Side-chain replacements in a minibinder for a Salinimonas YqcC family protein

The target is a YqcC family protein from Salinimonas.

Target sequence: MLYCAANYHQTIFCVPDKAFIQNQLTKIEQYLKQENLWSAKVPSDAAMSSATPFAADAMPFEQWLQFIYIPKMRDYLAQNDWVPDNMQVAPMAHEVFASNHLTLTHLLMTLDNLSRAKND

Starting binder sequence: QKISKLFFFSGLGFVEIEPGELSKEEIKRKVEELERILEEYGPRYPSELKKMIRDFIKILKNQ

Folding the sequences together gives this model.
């Protein structure tokens, strides 16, 4: 889902918008369910409060995606115009799954790429 | 170097820090926590994440 508009010079331009990002989160959720990576059991309060990156001490990476990443991203987008800066989630997905679940890794990579500033 | 926000989903990622937001003691505890995480869990993390953590430690120590 890209927002496309014409300016007064009739130049067409397209950019991703928040709806595109929400759809990416939905695709990640659907993939986790389709591939039997979606858990019916909620992690303990202690696991949900892990201070370790990706909660690596407390839950599998796919449960971190399900119970922490997706809900927190949706909450963030409800209060902000865009994704957080400098996300690096796809490298972790590659570390965990290697060449398995590349569709998931690519969906995460798309969001990571949108999180980078367009400078320099 | 500019600090970039990350979501700490259960303590992960980078947090944007404003001057004076953390006390010296809070900074010290956060640095110790991050250094412990690198030592204990570093072998399980991609190099990109370890670099982000090391950069964040550097920024915190310069506060």

All structures and outcomes here are computed, with the effect of each replacement inferred from a prediction of the complex rather than measured.

1. Q: What does Tyr45Leu do in the loop between the binder's helices? A: Predicted binding is reduced. Tyr45 hydrogen-bonds to the backbone of target Pro53 and rests against Pro53, Ala56 and Met92. Leucine has neither the ring nor the hydroxyl, which may be why the variant cannot be placed reliably on the target. The starting design remains the best so far.

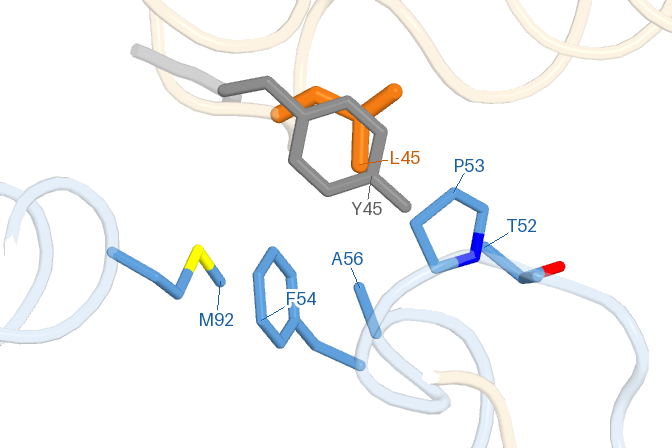
Tyr45Leu near target Pro53, Ala56 and Met92, with the old side chain gray, the new one orange and target residues blue. Dashes in these pictures mark polar contacts in a single prediction; the text goes by what most predictions agree on, which may be fewer bonds.

2. Q: How does Met52Arg fare in the binder's second helix? A: It is predicted to bind better. Methionine lies against target Gln88. Arginine keeps that contact, extends to Asn86 and hydrogen-bonds to its backbone. A long side chain ending in hydrogen-bond donors seems to suit this polar loop. Arg52 joins the best design so far.

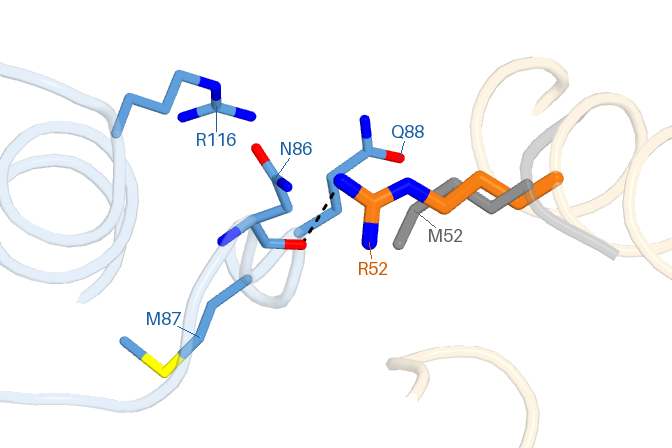
Met52Arg beside target Asn86, Met87 and Gln88.

3. Q: What follows from Tyr45Lys in the binder? A: A large predicted loss, and the tyrosine stays. No dependable bound arrangement emerges. Lysine can donate hydrogen bonds, but its flexible, charged side chain is probably a poor substitute for a flat ring against target Pro53, Ala56 and Met92.

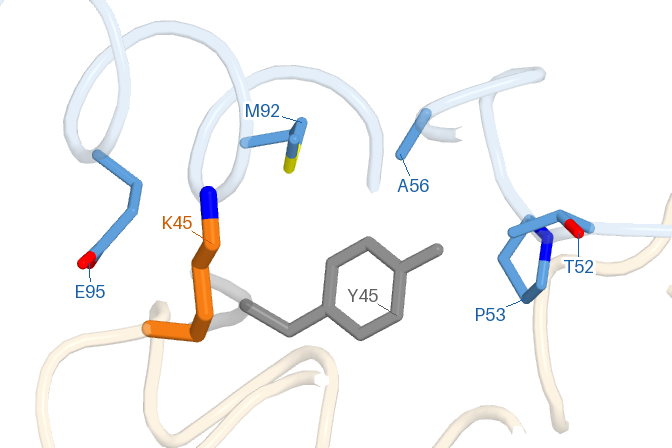
Tyr45Lys laid onto the earlier design's pose, near target Pro53, Ala56 and Met92.

4. Q: What about Phe7His/Phe9Ala/Tyr41Asp, in the binder's first strand and first helix? A: The variant is predicted to bind far worse and is set aside. Beforehand, Phe7 has no consistent partner, Phe9 only grazes target Pro84, and Tyr41 lies against target Thr52, Ala56 and Asp57. Afterward, the binder's position is uncertain. Putting an aspartate beside Asp57 could cause repulsion, but the replacements come together and none can be singled out.

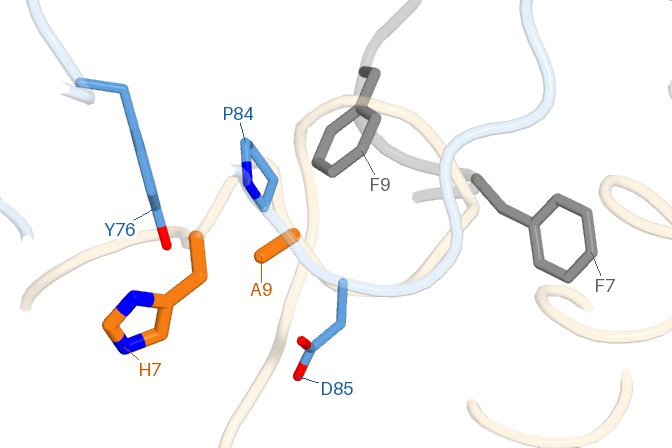
Phe9Ala and Phe7His laid onto the earlier design's pose, near target Tyr76, Pro84 and Asp85.

5. Q: How does Leu49Tyr affect the binder's second helix? A: It is computed to be unfavorable, so Leu49 is kept. Both side chains touch target Phe54, and in the variant the binder's Tyr45 touches it too. The contacts do not explain the loss, though the larger, more polar tyrosine may fit less comfortably.

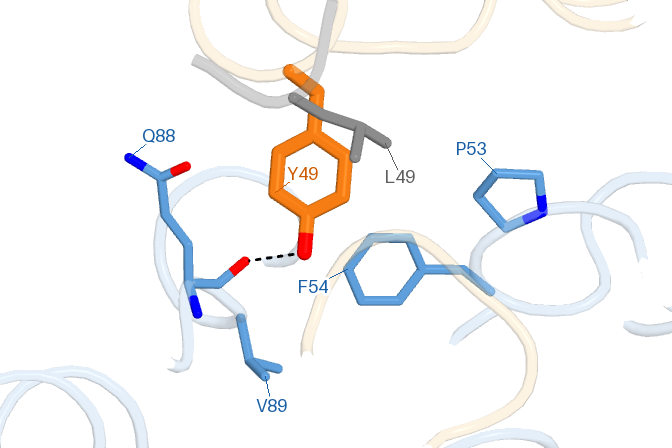
Leu49Tyr beside target Pro53, Phe54, Gln88 and Val89.

6. Q: What does Tyr45Leu do in the binder that carries Arg52? A: Predicted binding is sharply reduced, and the variant is dropped. The tyrosine's hydrogen bond to target Pro53 and its packing with Pro53, Ala56 and Met92 give way to an unresolved interface. Arg52 apparently cannot make up for them.

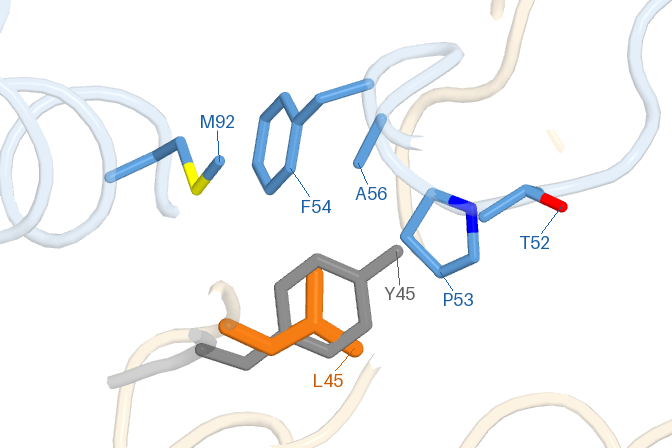
Tyr45Leu near target Pro53, Phe54, Ala56 and Met92.

7. Q: What is the effect of Leu12Ser, in the loop after the binder's first strand? A: Predicted binding is essentially unchanged. Leucine only brushes target Met48, Ser50, Ile68 and Lys72, and serine brushes all but Ile68, so there seems to be little packing to lose. The binder's Phe9 gains a backbone hydrogen bond with target Phe54 and contact with Trp64, without a net benefit. Leu12 stays.

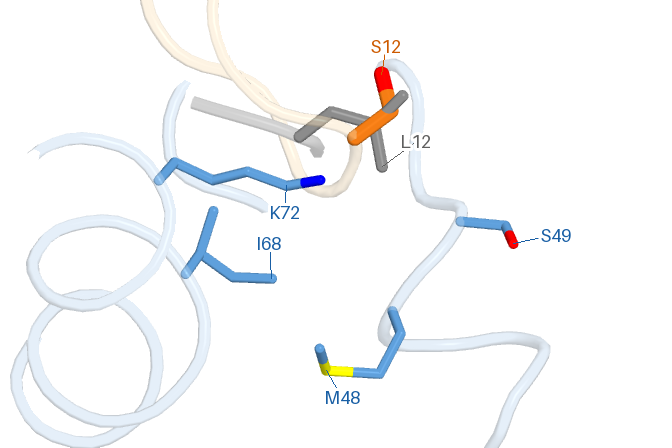
Leu12Ser near target Met48, Ser49, Ile68 and Lys72.

8. Q: And Glu16Ile, in the binder's second strand? A: It is computed to be about neutral. Neither side chain has a lasting contact with the target, which probably explains why exchanging charge for hydrophobic bulk matters little. The binder shifts and its Ile37 meets target Thr52, but the best design so far keeps Glu16.

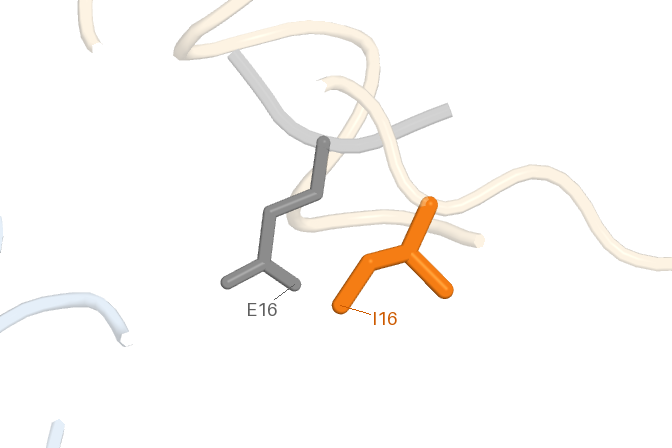
Glu16Ile with the old binder laid onto the new pose and no target residue close enough to draw.

9. Q: How does the binder respond to Gly11Ala/Glu18Asp/Glu32Ala, in two loops and the first helix? A: Predicted binding is improved. Gly11 makes a backbone-to-backbone hydrogen bond with target Thr52. Ala11 bonds instead with the backbone of Ser50 and nestles against Met48, Ser50 and Ile68. As the binder shifts, its Phe8 meets target Pro53, while its Phe9 pairs with the backbone of target Phe54 and touches Trp64. Binder positions 18 and 32 have no persistent target contact before or after. The added methyl group at position 11 is thus a plausible cause, although it is not tested alone. All three replacements are carried forward.

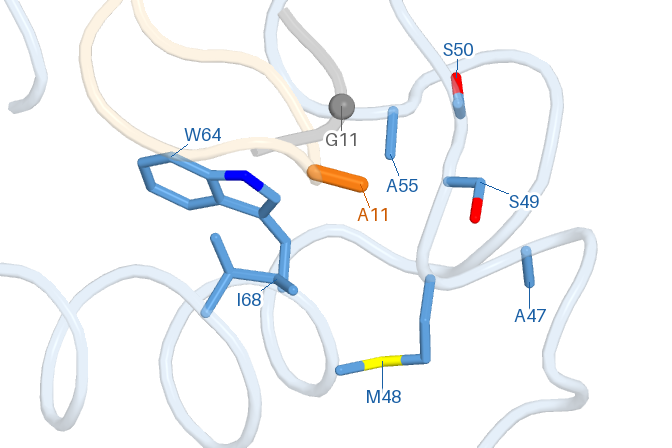
Gly11Ala among target Met48, Ser50, Trp64 and Ile68.

10. Q: What comes of Ser10Asn, just past the binder's first strand? A: A predicted gain, making this the best design so far. Serine hydrogen-bonds to the backbone of target Ser50. Asparagine gives up that bond but keeps the contact with Ala51 and the hydrogen bond from its own backbone to target Trp64. The binder's Leu12 also loses touch with Ala51. These changes offer no clear reason for the gain.

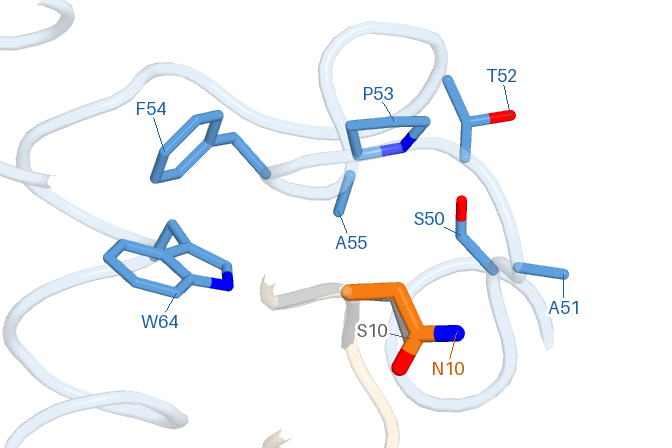
Ser10Asn beside target Ser50, Ala51 and Trp64.

11. Q: What does Phe9Ala do by itself in the binder's first strand? A: It is computed to be favorable and is adopted. Phe9 by now lies against target Trp64, Tyr69, Met87 and Val89. Alanine retains only Trp64 among these, along with the backbone hydrogen bond to Phe54. Meanwhile, the binder's Phe14 settles against target Tyr69, Lys72 and Met73, suggesting that removing one ring makes room for another. The same replacement appears in variant 4, but with other replacements and before the binder shifts, so those companions or that setting may account for the difference.

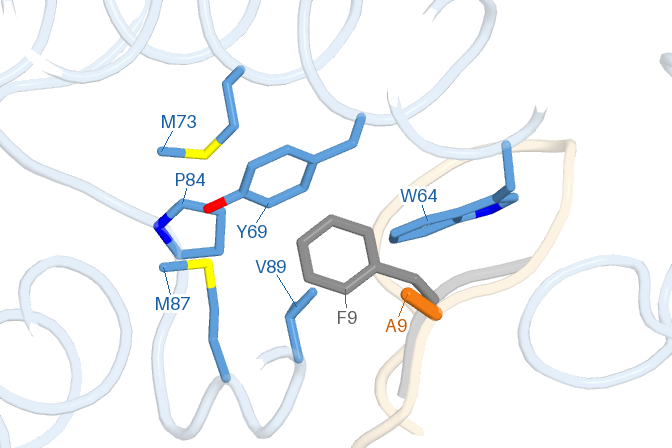
Phe9Ala near target Trp64, Tyr69, Met87 and Val89.

12. Q: How does Phe7His/Tyr41Asp/Tyr45Leu fare, spanning the binder's first strand, first helix and the loop after it? A: Predicted binding is greatly reduced, and none of it is kept. Phe7 had rested on target Asp85 and Asn86, Tyr41 on Thr52 and Asp57, and Tyr45 on Pro53, Ala56 and Met92. The variant finds no trustworthy placement. Tyr45Leu is unfavorable alone in earlier designs, so this result says little about the other two replacements.

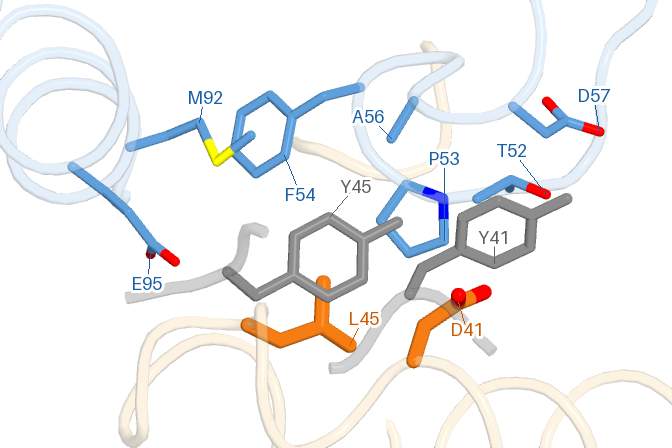
Tyr45Leu and Tyr41Asp near target Thr52, Pro53, Ala56, Asp57 and Met92.

13. Q: What does Tyr45Leu do alone, now that the binder has Ala9, Asn10 and Ala11? A: It is predicted to bind much worse. Leucine still touches target Pro53 but loses the hydrogen bond and the contacts with Ala56 and Met92. The binder's Pro46, Glu48 and Ala11 also part from target Glu95, Pro91 and Ile68, respectively. Tyr45 seems to help seat the wider interface, and it remains.

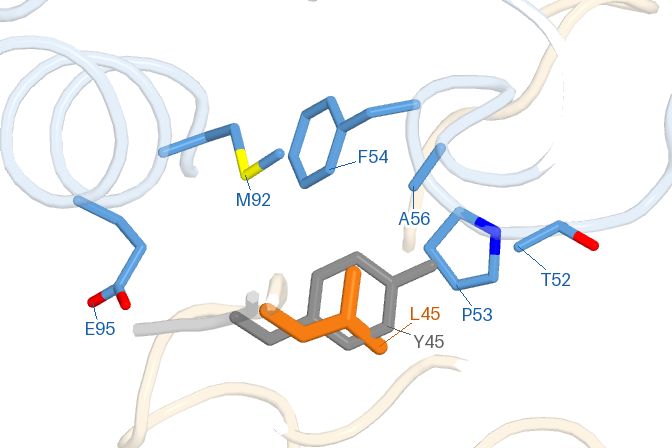
Tyr45Leu beside target Pro53, Ala56, Met92 and Glu95.

14. Q: What happens with Asn10Gln in the loop after the binder's first strand? A: The predicted loss is large, so Asn10 stays. In the best design so far, Asn10 lies against target Ala51 and hydrogen-bonds to its backbone, while its own backbone bonds to Trp64. Glutamine ends up against Pro84 and Met87 instead, as the binder moves. Binder Leu6 and Leu12 find target Pro84 and Pro53, but Phe8 leaves Pro53, and Ala9 loses both Trp64 and its pairing with Phe54. A site that accepts serine and asparagine may have no room for an extra methylene.

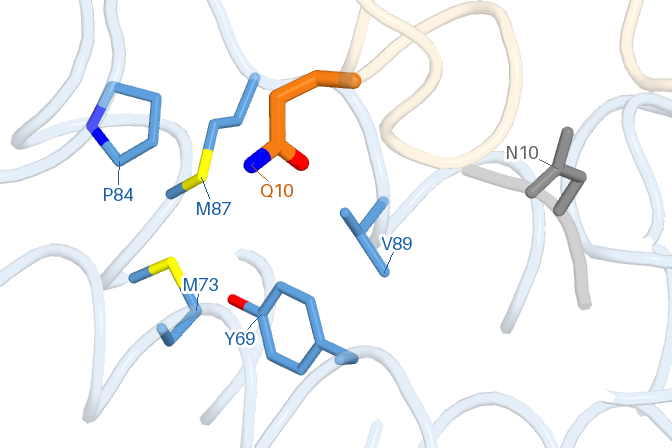
Asn10Gln with the old binder laid onto the new pose, near target Tyr69, Pro84 and Met87.

15. Q: What of Glu48Ser, in the binder's second helix? A: Predicted binding stays about the same. Glutamate leans on target Pro91, whereas serine hydrogen-bonds to Gln88. One modest interaction appears to substitute for another, and the best design so far retains Glu48.

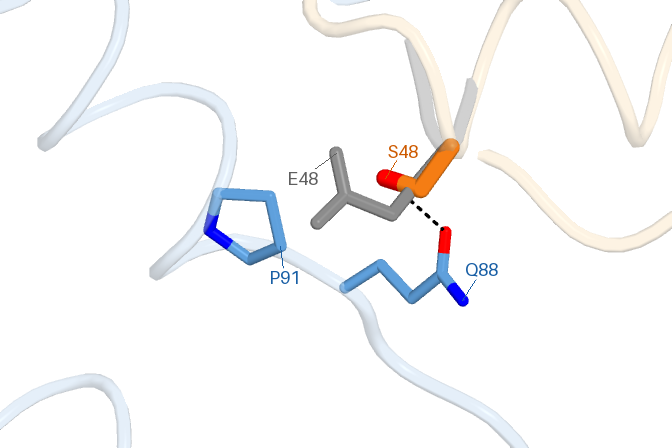
Glu48Ser beside target Gln88 and Pro91.

16. Q: How does Ala11Gln fare in the loop between the binder's strands? A: It is computed to be strongly unfavorable and is discarded. Alanine fits against target Met48, Ser50 and Ile68. Glutamine merely skims these and Lys72, and the backbone bond with Ser50 disappears. The binder also loses the Asn10 bond to target Ala51, the Ala9 contact with Trp64 and the Phe7 contact with Asn86. A long polar side chain probably keeps the loop from sitting close.

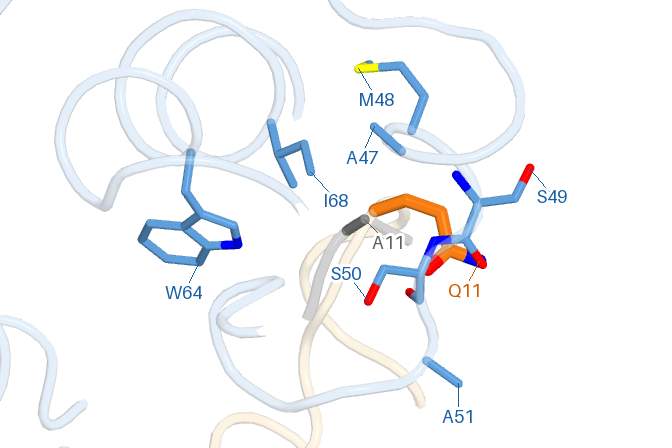
Ala11Gln near target Met48, Ser50, Ala51, Trp64 and Ile68.

17. Q: What does Tyr45Met do between the binder's helices? A: Predicted binding is much reduced, with no reliable docking, and Tyr45 is retained. Methionine could in principle pack against target Pro53, Ala56 and Met92, but it cannot supply the hydroxyl's bond to Pro53. Like leucine and lysine, it lacks a ring as well, so the value of ring and hydroxyl cannot be separated.

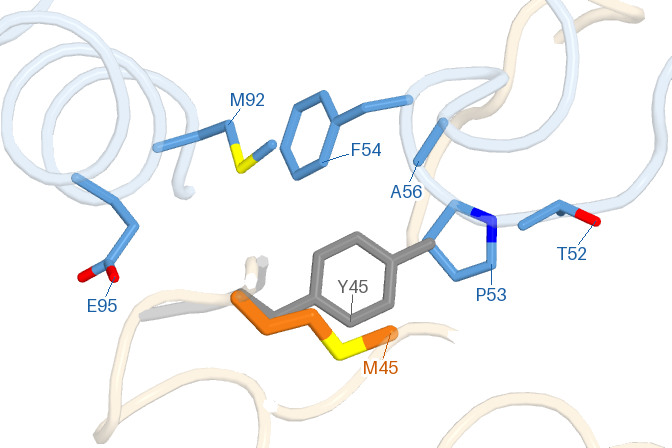
Tyr45Met laid onto the earlier design's pose, near target Pro53, Ala56 and Met92.

18. Q: And Pro46Leu, in the same binder loop? A: The variant is predicted to bind far worse and is not adopted. Proline sits against target Pro91, Met92 and Glu95, while the leucine variant has no well-defined position. Proline's compact ring restricts the backbone, so it may both fit this helical surface and hold the neighboring Tyr45 in place.

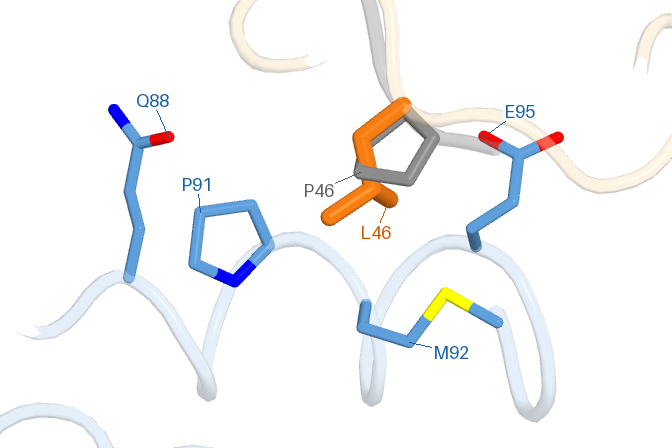
Pro46Leu laid onto the earlier design's pose, near target Pro91, Met92 and Glu95.

19. Q: What results from Leu49Gly in the binder's second helix? A: A large predicted loss, so leucine stays. Leu49 covers target Pro53 and Phe54, and with glycine the complex becomes uncertain. Glycine removes that hydrophobic cover and tends to destabilize helices. Taken with Leu49Tyr, this suggests a preference for a medium-sized nonpolar side chain.

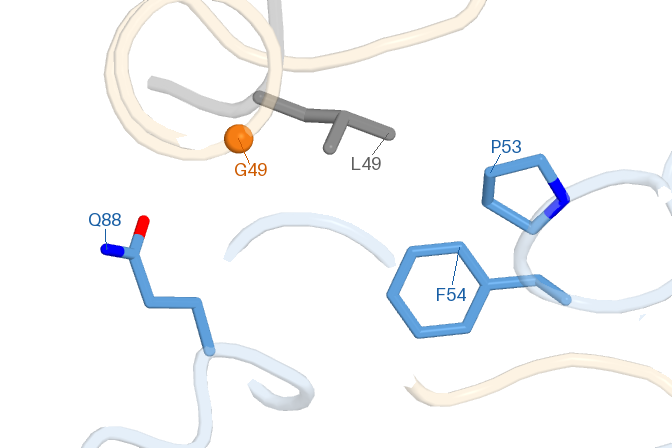
Leu49Gly near target Pro53, Phe54 and Gln88.

The best design overall is variant 11, carrying Phe9Ala/Ser10Asn/Gly11Ala/Glu18Asp/Glu32Ala/Met52Arg. It is predicted to bind far better than the starting design, and its interface is modelled with confidence.

Final binder sequence: QKISKLFFANALGFVEIDPGELSKEEIKRKVAELERILEEYGPRYPSELKKRIRDFIKILKNQ

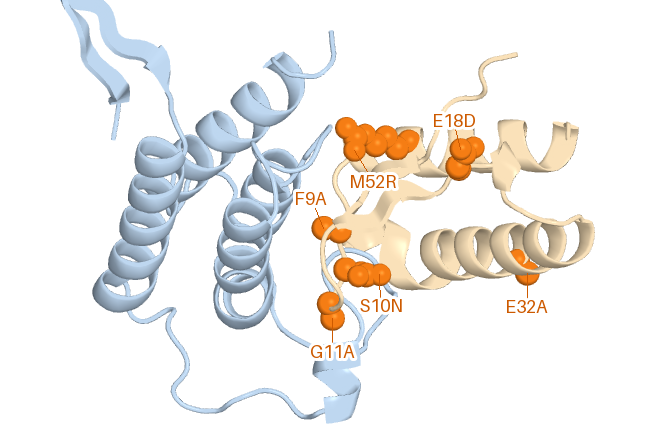
The final complex, with the target pale blue, the binder pale orange and side chains that differ from the start as orange spheres.

The predictions favor a binder that holds the target's Ser50 to Asp57 loop with both its strand region and its helical region. On the strand side, they favor short side chains that let the backbones approach: alanine at binder position 9, pairing with target Phe54 and apparently leaving room for the binder's Phe14; asparagine at 10, against target Ala51; and alanine at 11, against target Met48, Ser50 and Ile68. Glutamine is disfavored at both 10 and 11.

On the helical side, the predictions favor tyrosine at binder position 45 for packing and hydrogen bonding at target Pro53, proline at 46 against target Pro91, Met92 and Glu95, leucine at 49 over target Pro53 and Phe54, and arginine at 52 to bond with target Asn86 and Gln88. Binder positions 12, 16 and 48 tolerate the replacements tried. The predictions argue against leucine, lysine or methionine at 45, leucine at 46, and glycine or tyrosine at 49. They also suggest caution with Phe7His and Tyr41Asp, although these appear only together and alongside other replacements.